Student: The target is glutaredoxin: MSNPIEEEIKKEVADNKILIYGKGTKAMPMCGFTMETIQFFNKYGFPFEVVDVLRNMEKRETLSKMTNWPTLPKVFIGGEFYGDTDILDEMAKKGEIEPLLKKVFGKE

The starting minibinder is: MSAEERQALREAEDRLDRFVKDAIVRAVREEGLSPEEAFEYVIGAAMLIAPQKLRPGATDEEIERIAEEIYEEALRAYRRRHR

A model of the two together, with the target as the first chain:
């Protein structure tokens, strides 16, 4: 049995190479953690999308069940879940972010 | 702040959000703000107050008190602007 909200999320994740579910929009983040995630990706210069789920508790609950991750922000890269900025920061320290983003965007 | 403390703070923020949502509904139903006004002023108050008061590992009682402070500040800010 398919959850319409789950199908919406799957489409968003499939359609966006870098996708952040957060609190507020890219232009007006409403949480320091969402803001720091936006700032993280701004450093790399690849396009990314932010979906504001602050007011949508059902979608937040669905995201948490789908990812087995309890909190926002939630970051997807190339259709795969990468957690939050703490995980991304550790990957960046190891030099893993640029190769990942180039792979996701630089095919061809 | 440690990764563990940052995660606990994210969890506390998510718990506070439930009360903030209730505060927005309350502002509409009890005080007559439009949904847009309620969102603007309650979220604005939350952005002011939560970073100063919410701590990793906050109890439900502490979160409820912070949420009530947010609601009260939202109403004060609204009334100042709409005197």

Every structure and binding effect here is a computed prediction rather than a measurement. What does p.Arg18Tyr do to the binder?

Tutor: It brings a large predicted gain and becomes the incumbent, the design that further changes build on. Arg18, in the binder's first helix, only grazes target Met57. Tyrosine rests against that methionine and hydrogen-bonds to target Glu61, so a ring with a polar tip seems to suit this mixed surface. Binder Glu11 also settles against target Thr71, and binder Asp17 against target Arg60.

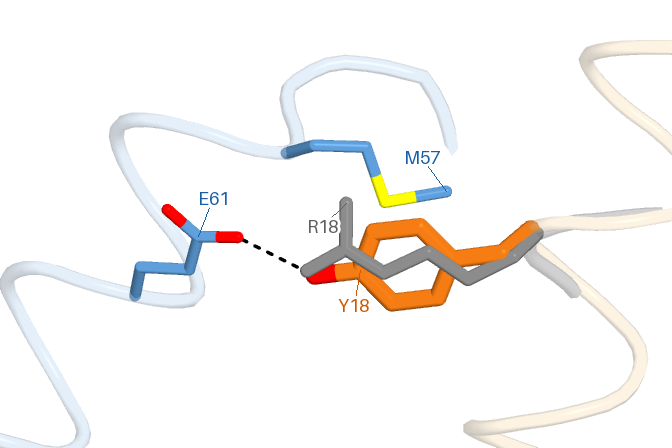
The p.Arg18Tyr change, with the old side chain gray, the new one orange, and target Met57 and Glu61 blue. The close-ups each come from a single predicted structure, whose polar contacts are dashed; the discussion ignores those that don't recur across predictions.

Student: What about p.Glu13Trp, in the same helix?

Tutor: Predicted affinity decreases sharply, so Glu13 stays. The glutamate lies against target Phe33, whereas the tryptophan mutant has no reliable bound arrangement. The big ring may not fit, or the acid may be missed.

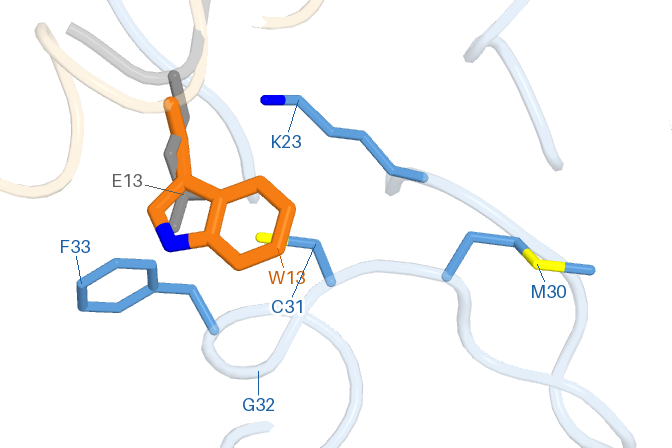
The p.Glu13Trp change beside target Lys23, Met30, Cys31 and Phe33.

Student: How does p.Asp14Lys fare?

Tutor: It scores far below the incumbent. Binder Asp14 forms salt bridges with target Lys23 and Arg60 and touches target Thr71. The mutant cannot be placed with confidence, plausibly because it brings a positive charge up to two others.

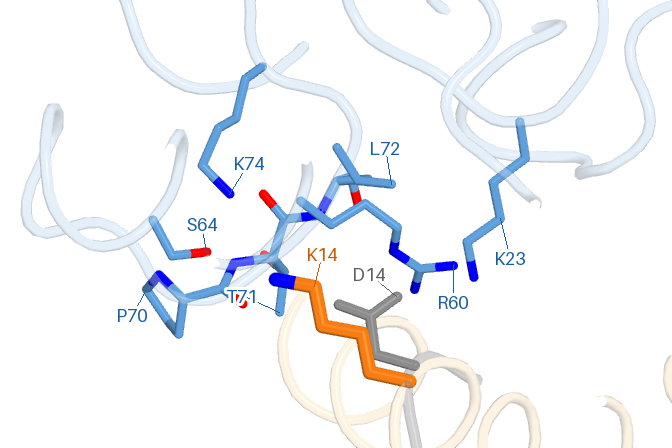
The p.Asp14Lys mutant laid onto the incumbent's pose, near target Lys23, Arg60 and Thr71.

Student: And p.Arg29Glu, further along the first helix?

Tutor: Predicted affinity increases, and Glu29 joins Tyr18 in the incumbent. Neither arginine nor glutamate keeps a lasting contact with the target here. Binder Phe39 picks up a contact with target Met30, but the contacts don't explain how the change helps.

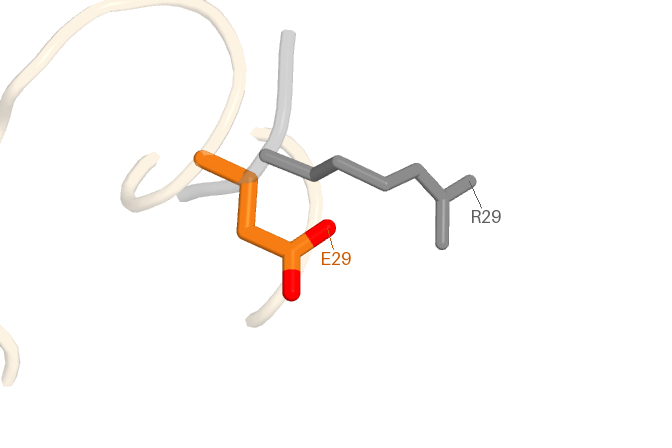
The p.Arg29Glu change, with no target residue close enough to draw.

Student: What happens with p.Arg10Thr?

Tutor: The predicted loss is large. Arg10 reaches from the binder's first helix to lie against target Phe33 and Thr71 and pair with the target's Asp84 and Asp86. With threonine, the binding mode is uncertain. A short, neutral side chain presumably cannot replace either the reach or the charge.

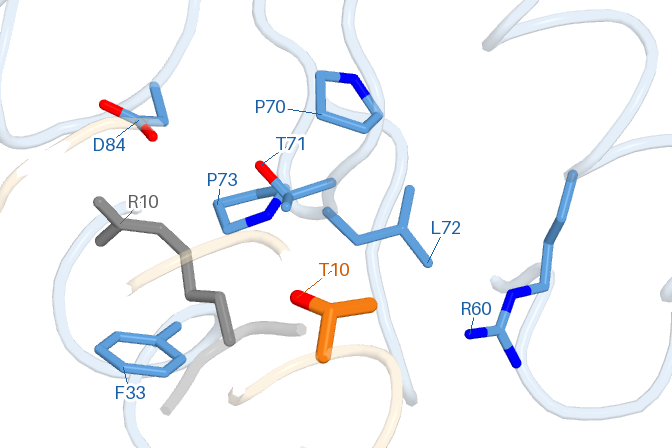
The p.Arg10Thr change among target Phe33, Thr71 and Asp84.

Student: What does p.Tyr18Lys give?

Tutor: It is predicted to destabilize the complex, so Tyr18 remains. The contact with target Met57 and the hydrogen bond to target Glu61 both disappear. Lysine could in principle pair with that glutamate, but it finds no consistent partner. An opposite charge nearby doesn't guarantee a salt bridge.

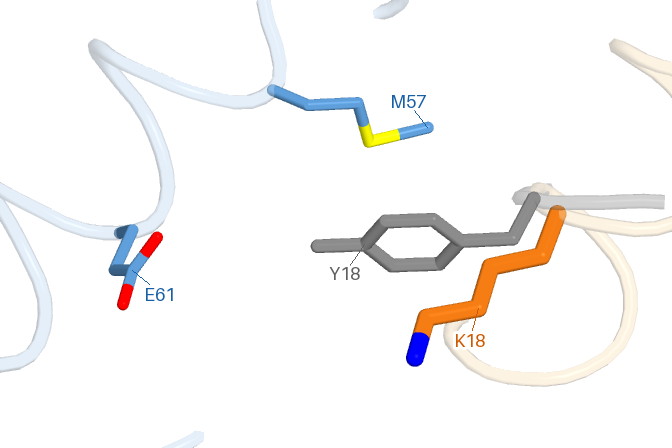
The p.Tyr18Lys change beside target Met57 and Glu61.

Student: How about p.Leu9Tyr?

Tutor: This mutant scores below the incumbent. Both side chains lean from the first helix onto target Phe33. With tyrosine, however, binder Glu13 leaves Phe33 and forms a salt bridge with target Lys23. The larger ring may disturb the fit around the phenylalanine.

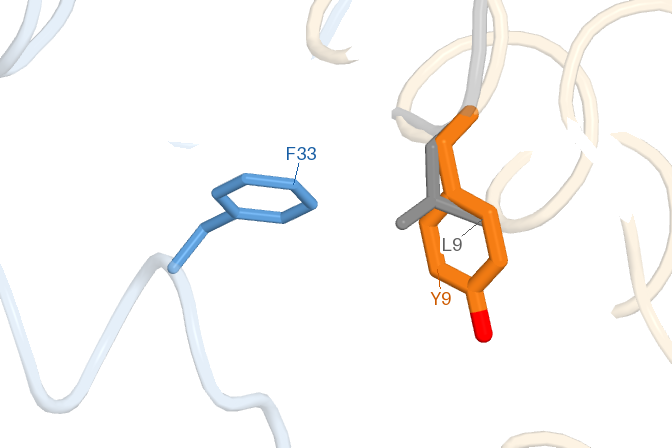
The p.Leu9Tyr change next to target Phe33.

Student: And p.Asp17Tyr?

Tutor: Predicted affinity decreases greatly. Asp17, in the binder's first helix, bridges to target Lys23 and Arg60. Tyrosine instead touches target Lys23, Cys31 and Leu54 and hydrogen-bonds to the backbone of target Met30. Elsewhere, binder Arg10 adds contact with target Asp84, and binder Glu13 with target Lys23 and Cys31. But binder Arg6 leaves target Phe33, and binder Tyr18 loses its hydrogen bond to target Glu61. The new contacts apparently cannot make up for these losses and the broken salt bridges.

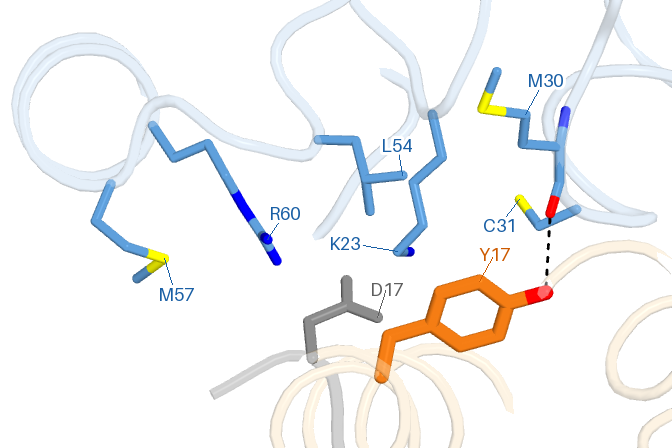
The p.Asp17Tyr change among target Lys23, Met30, Cys31, Leu54 and Arg60.

Student: What comes of p.Gln7His?

Tutor: A large predicted loss. Gln7, early in the binder's first helix, hydrogen-bonds to target Thr71, while histidine holds no stable contact. Histidine can form hydrogen bonds too, but its rigid ring probably cannot put a donor or acceptor where the flexible glutamine does.

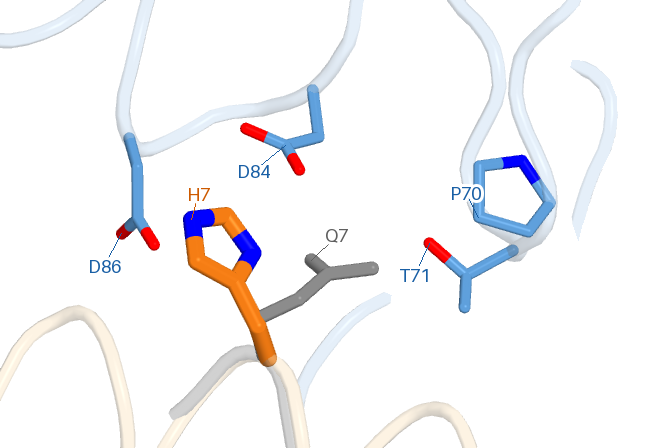
The p.Gln7His change near target Pro70, Thr71, Asp84 and Asp86.

Student: And next door, p.Arg6Leu?

Tutor: It is predicted to destabilize the complex severely. Binder Arg6 lies along target Phe33 and Asp86 and makes salt bridges with target Glu36 and Asp86. The leucine mutant has no dependable placement. Leucine could offer the ring a nonpolar surface, but it has no charge for the acids, which likely matters.

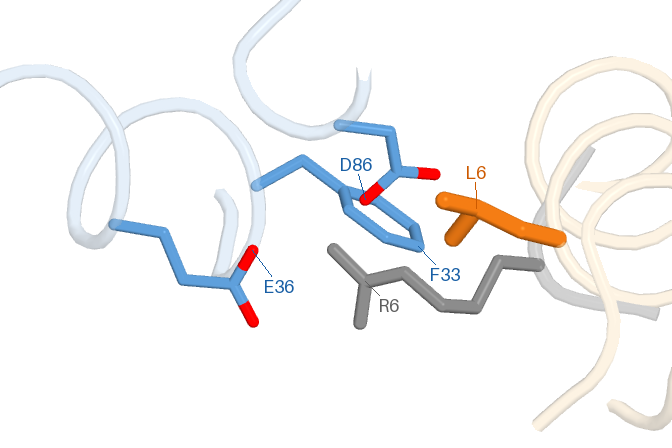
The p.Arg6Leu mutant laid onto the incumbent's pose, near target Phe33, Glu36 and Asp86.

Student: Where does p.Glu13Lys land?

Tutor: It scores far below the incumbent. Binder Glu13's contact with target Phe33 gives way to an uncertain binding mode. Target Lys23 is close, and pairs with Glu13 in the starting design, so repulsion between the lysines may contribute.

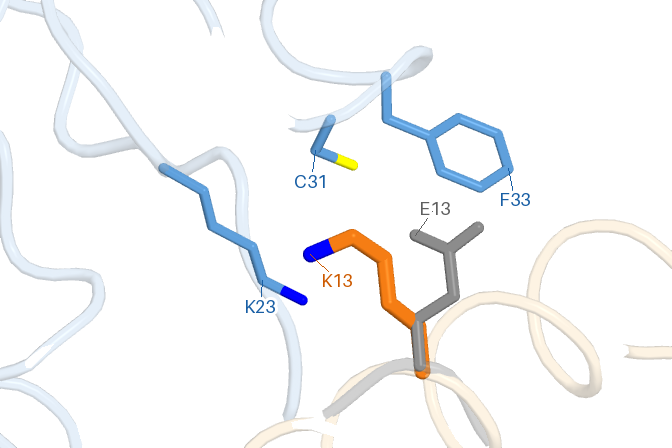
The p.Glu13Lys mutant laid onto the incumbent's pose, near target Lys23, Cys31 and Phe33.

Student: What about p.Arg6Lys?

Tutor: Predicted affinity decreases steeply. Lysine keeps the contact with target Phe33 and the salt bridges to target Glu36 and Asp86, losing only the close fit against Asp86. Charge alone therefore seems insufficient. Arginine's broad, flat tip may fit better, though the contacts hardly account for so large an effect.

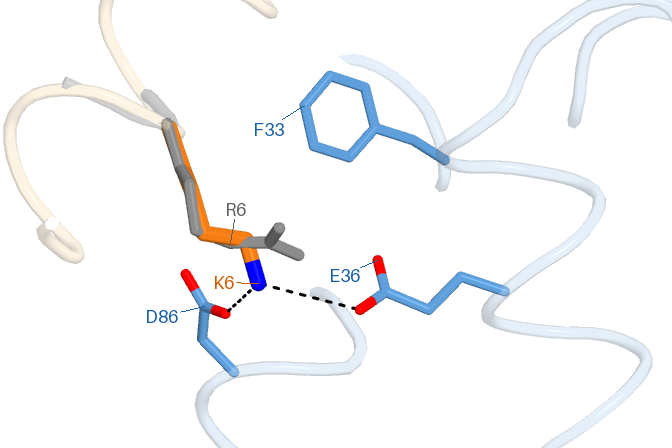
The p.Arg6Lys change beside target Phe33, Glu36 and Asp86.

Student: How does p.Glu13Leu do?

Tutor: It brings a large predicted loss. Leucine might seem a natural partner for target Phe33, which the glutamate touches, yet no convincing complex emerges. With aromatic, basic and aliphatic replacements all disfavored, the acid itself probably matters, perhaps through its nearness to target Lys23.

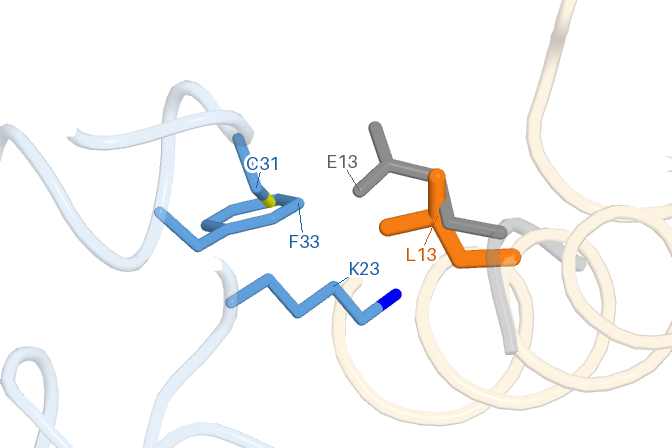
The p.Glu13Leu mutant laid onto the incumbent's pose, near target Lys23, Cys31 and Phe33.

Student: And p.Ala3Pro?

Tutor: Predicted affinity is essentially unchanged, and the incumbent keeps Ala3. Alanine has no regular partner on the target, and proline only brushes target Asp86. Proline is often tolerated in a helix's first turn, which may be why it costs nothing evident.

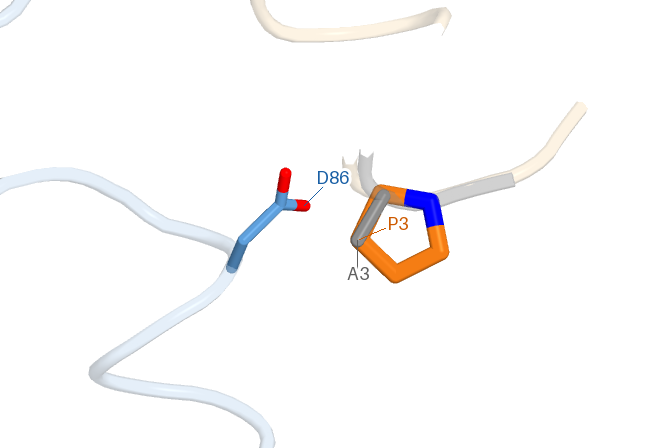
The p.Ala3Pro change near target Asp86.

Student: What does the reversion p.Tyr18Arg do?

Tutor: It scores below the incumbent. Arginine merely skims target Met57 and Glu61, where tyrosine has a snug contact and a hydrogen bond. Binder Glu13 regains its salt bridge to target Lys23, evidently without compensating. As with lysine, a flexible basic chain seems a poorer match than the ring.

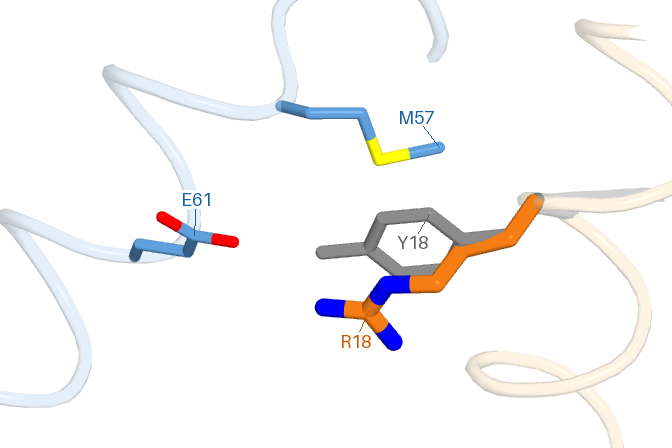
The p.Tyr18Arg change beside target Met57 and Glu61.

Student: What about p.Phe39Asp, in the second helix?

Tutor: This change is predicted to stabilize the complex, and the mutant becomes the incumbent. Phenylalanine sits against target Met30 and Arg55. Aspartate gives up Met30 but stays against Arg55 and adds a salt bridge to it, while binder Ile43 gains contact with target Leu54. Matching the arginine's charge appears to be worth more than covering it with a ring.

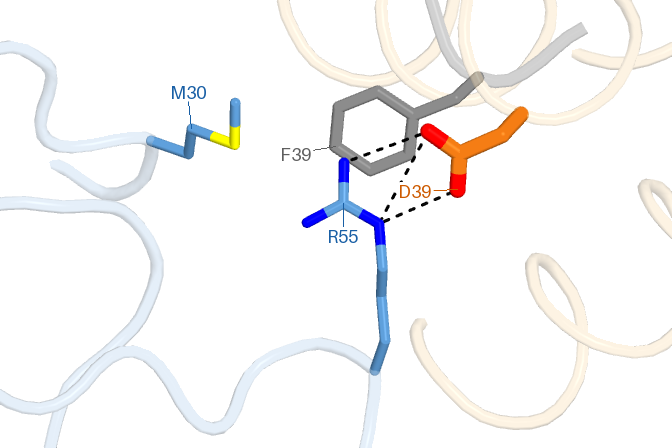
The p.Phe39Asp change beside target Met30 and Arg55.

Student: With Asp39 in place, how does p.Arg6Lys fare?

Tutor: It is again a predicted loss, though a smaller one. Lysine still touches target Phe33 and pairs with target Glu36 and Asp86, but lacks arginine's close fit against Asp86. Binder Ile43 also parts from target Leu54. The preference for arginine holds in both backgrounds, which suggests that its shape matters.

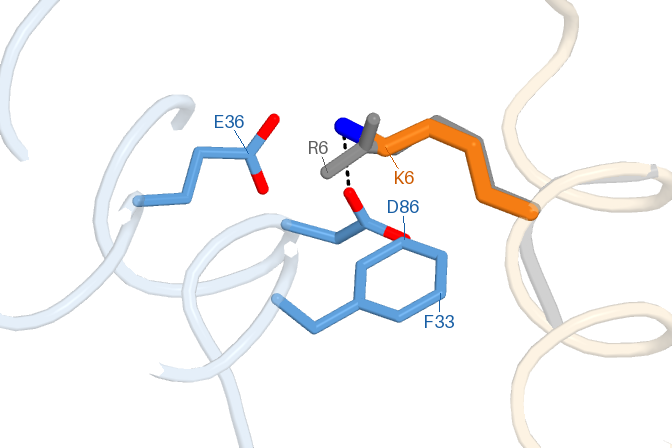
The p.Arg6Lys change with target Phe33, Glu36 and Asp86.

Student: Which design is best overall?

Tutor: The one carrying p.Arg18Tyr, p.Arg29Glu and p.Phe39Asp scores far above the start and has a confidently predicted interface. Its sequence is: MSAEERQALREAEDRLDYFVKDAIVRAVEEEGLSPEEADEYVIGAAMLIAPQKLRPGATDEEIERIAEEIYEEALRAYRRRHR

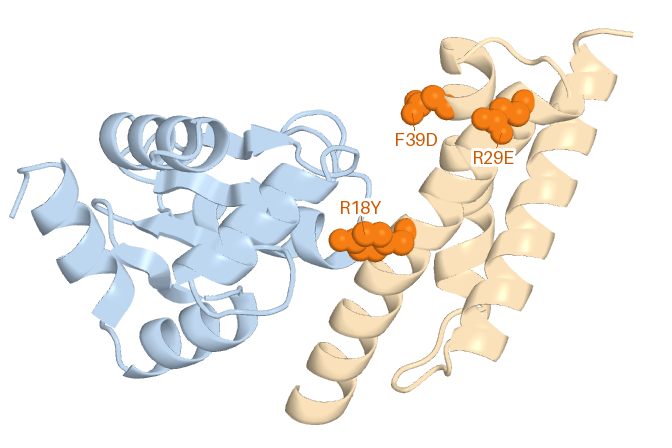
The whole final complex, with the target pale blue, the binder pale orange, and side chains that differ from the start as orange spheres.

Student: So what does this target want from a binder?

Tutor: The predictions favor a first helix that matches two oppositely charged patches. Arginines at binder positions 6 and 10 lie against target Phe33 and between them engage target Glu36, Asp84 and Asp86. Aspartates at 14 and 17 pair with target Lys23 and Arg60.

Around these, they favor glutamine at 7 for target Thr71, leucine at 9 and glutamate at 13 beside target Phe33, and tyrosine at 18 for target Met57 and Glu61. On the second helix, aspartate at 39 suits target Arg55, while the binder's nonpolar Ile43 and Met47 cover target Leu54 and Met30. Glutamate at 29 is preferred to arginine, for no clear reason.

The predictions argue against removing or reversing the charges at 6, 10, 13, 14 and 17, putting rings at 7, 9, 13 or 17, and placing a basic residue at 18. Even lysine for arginine at 6, which keeps the salt bridges, is expected to weaken binding.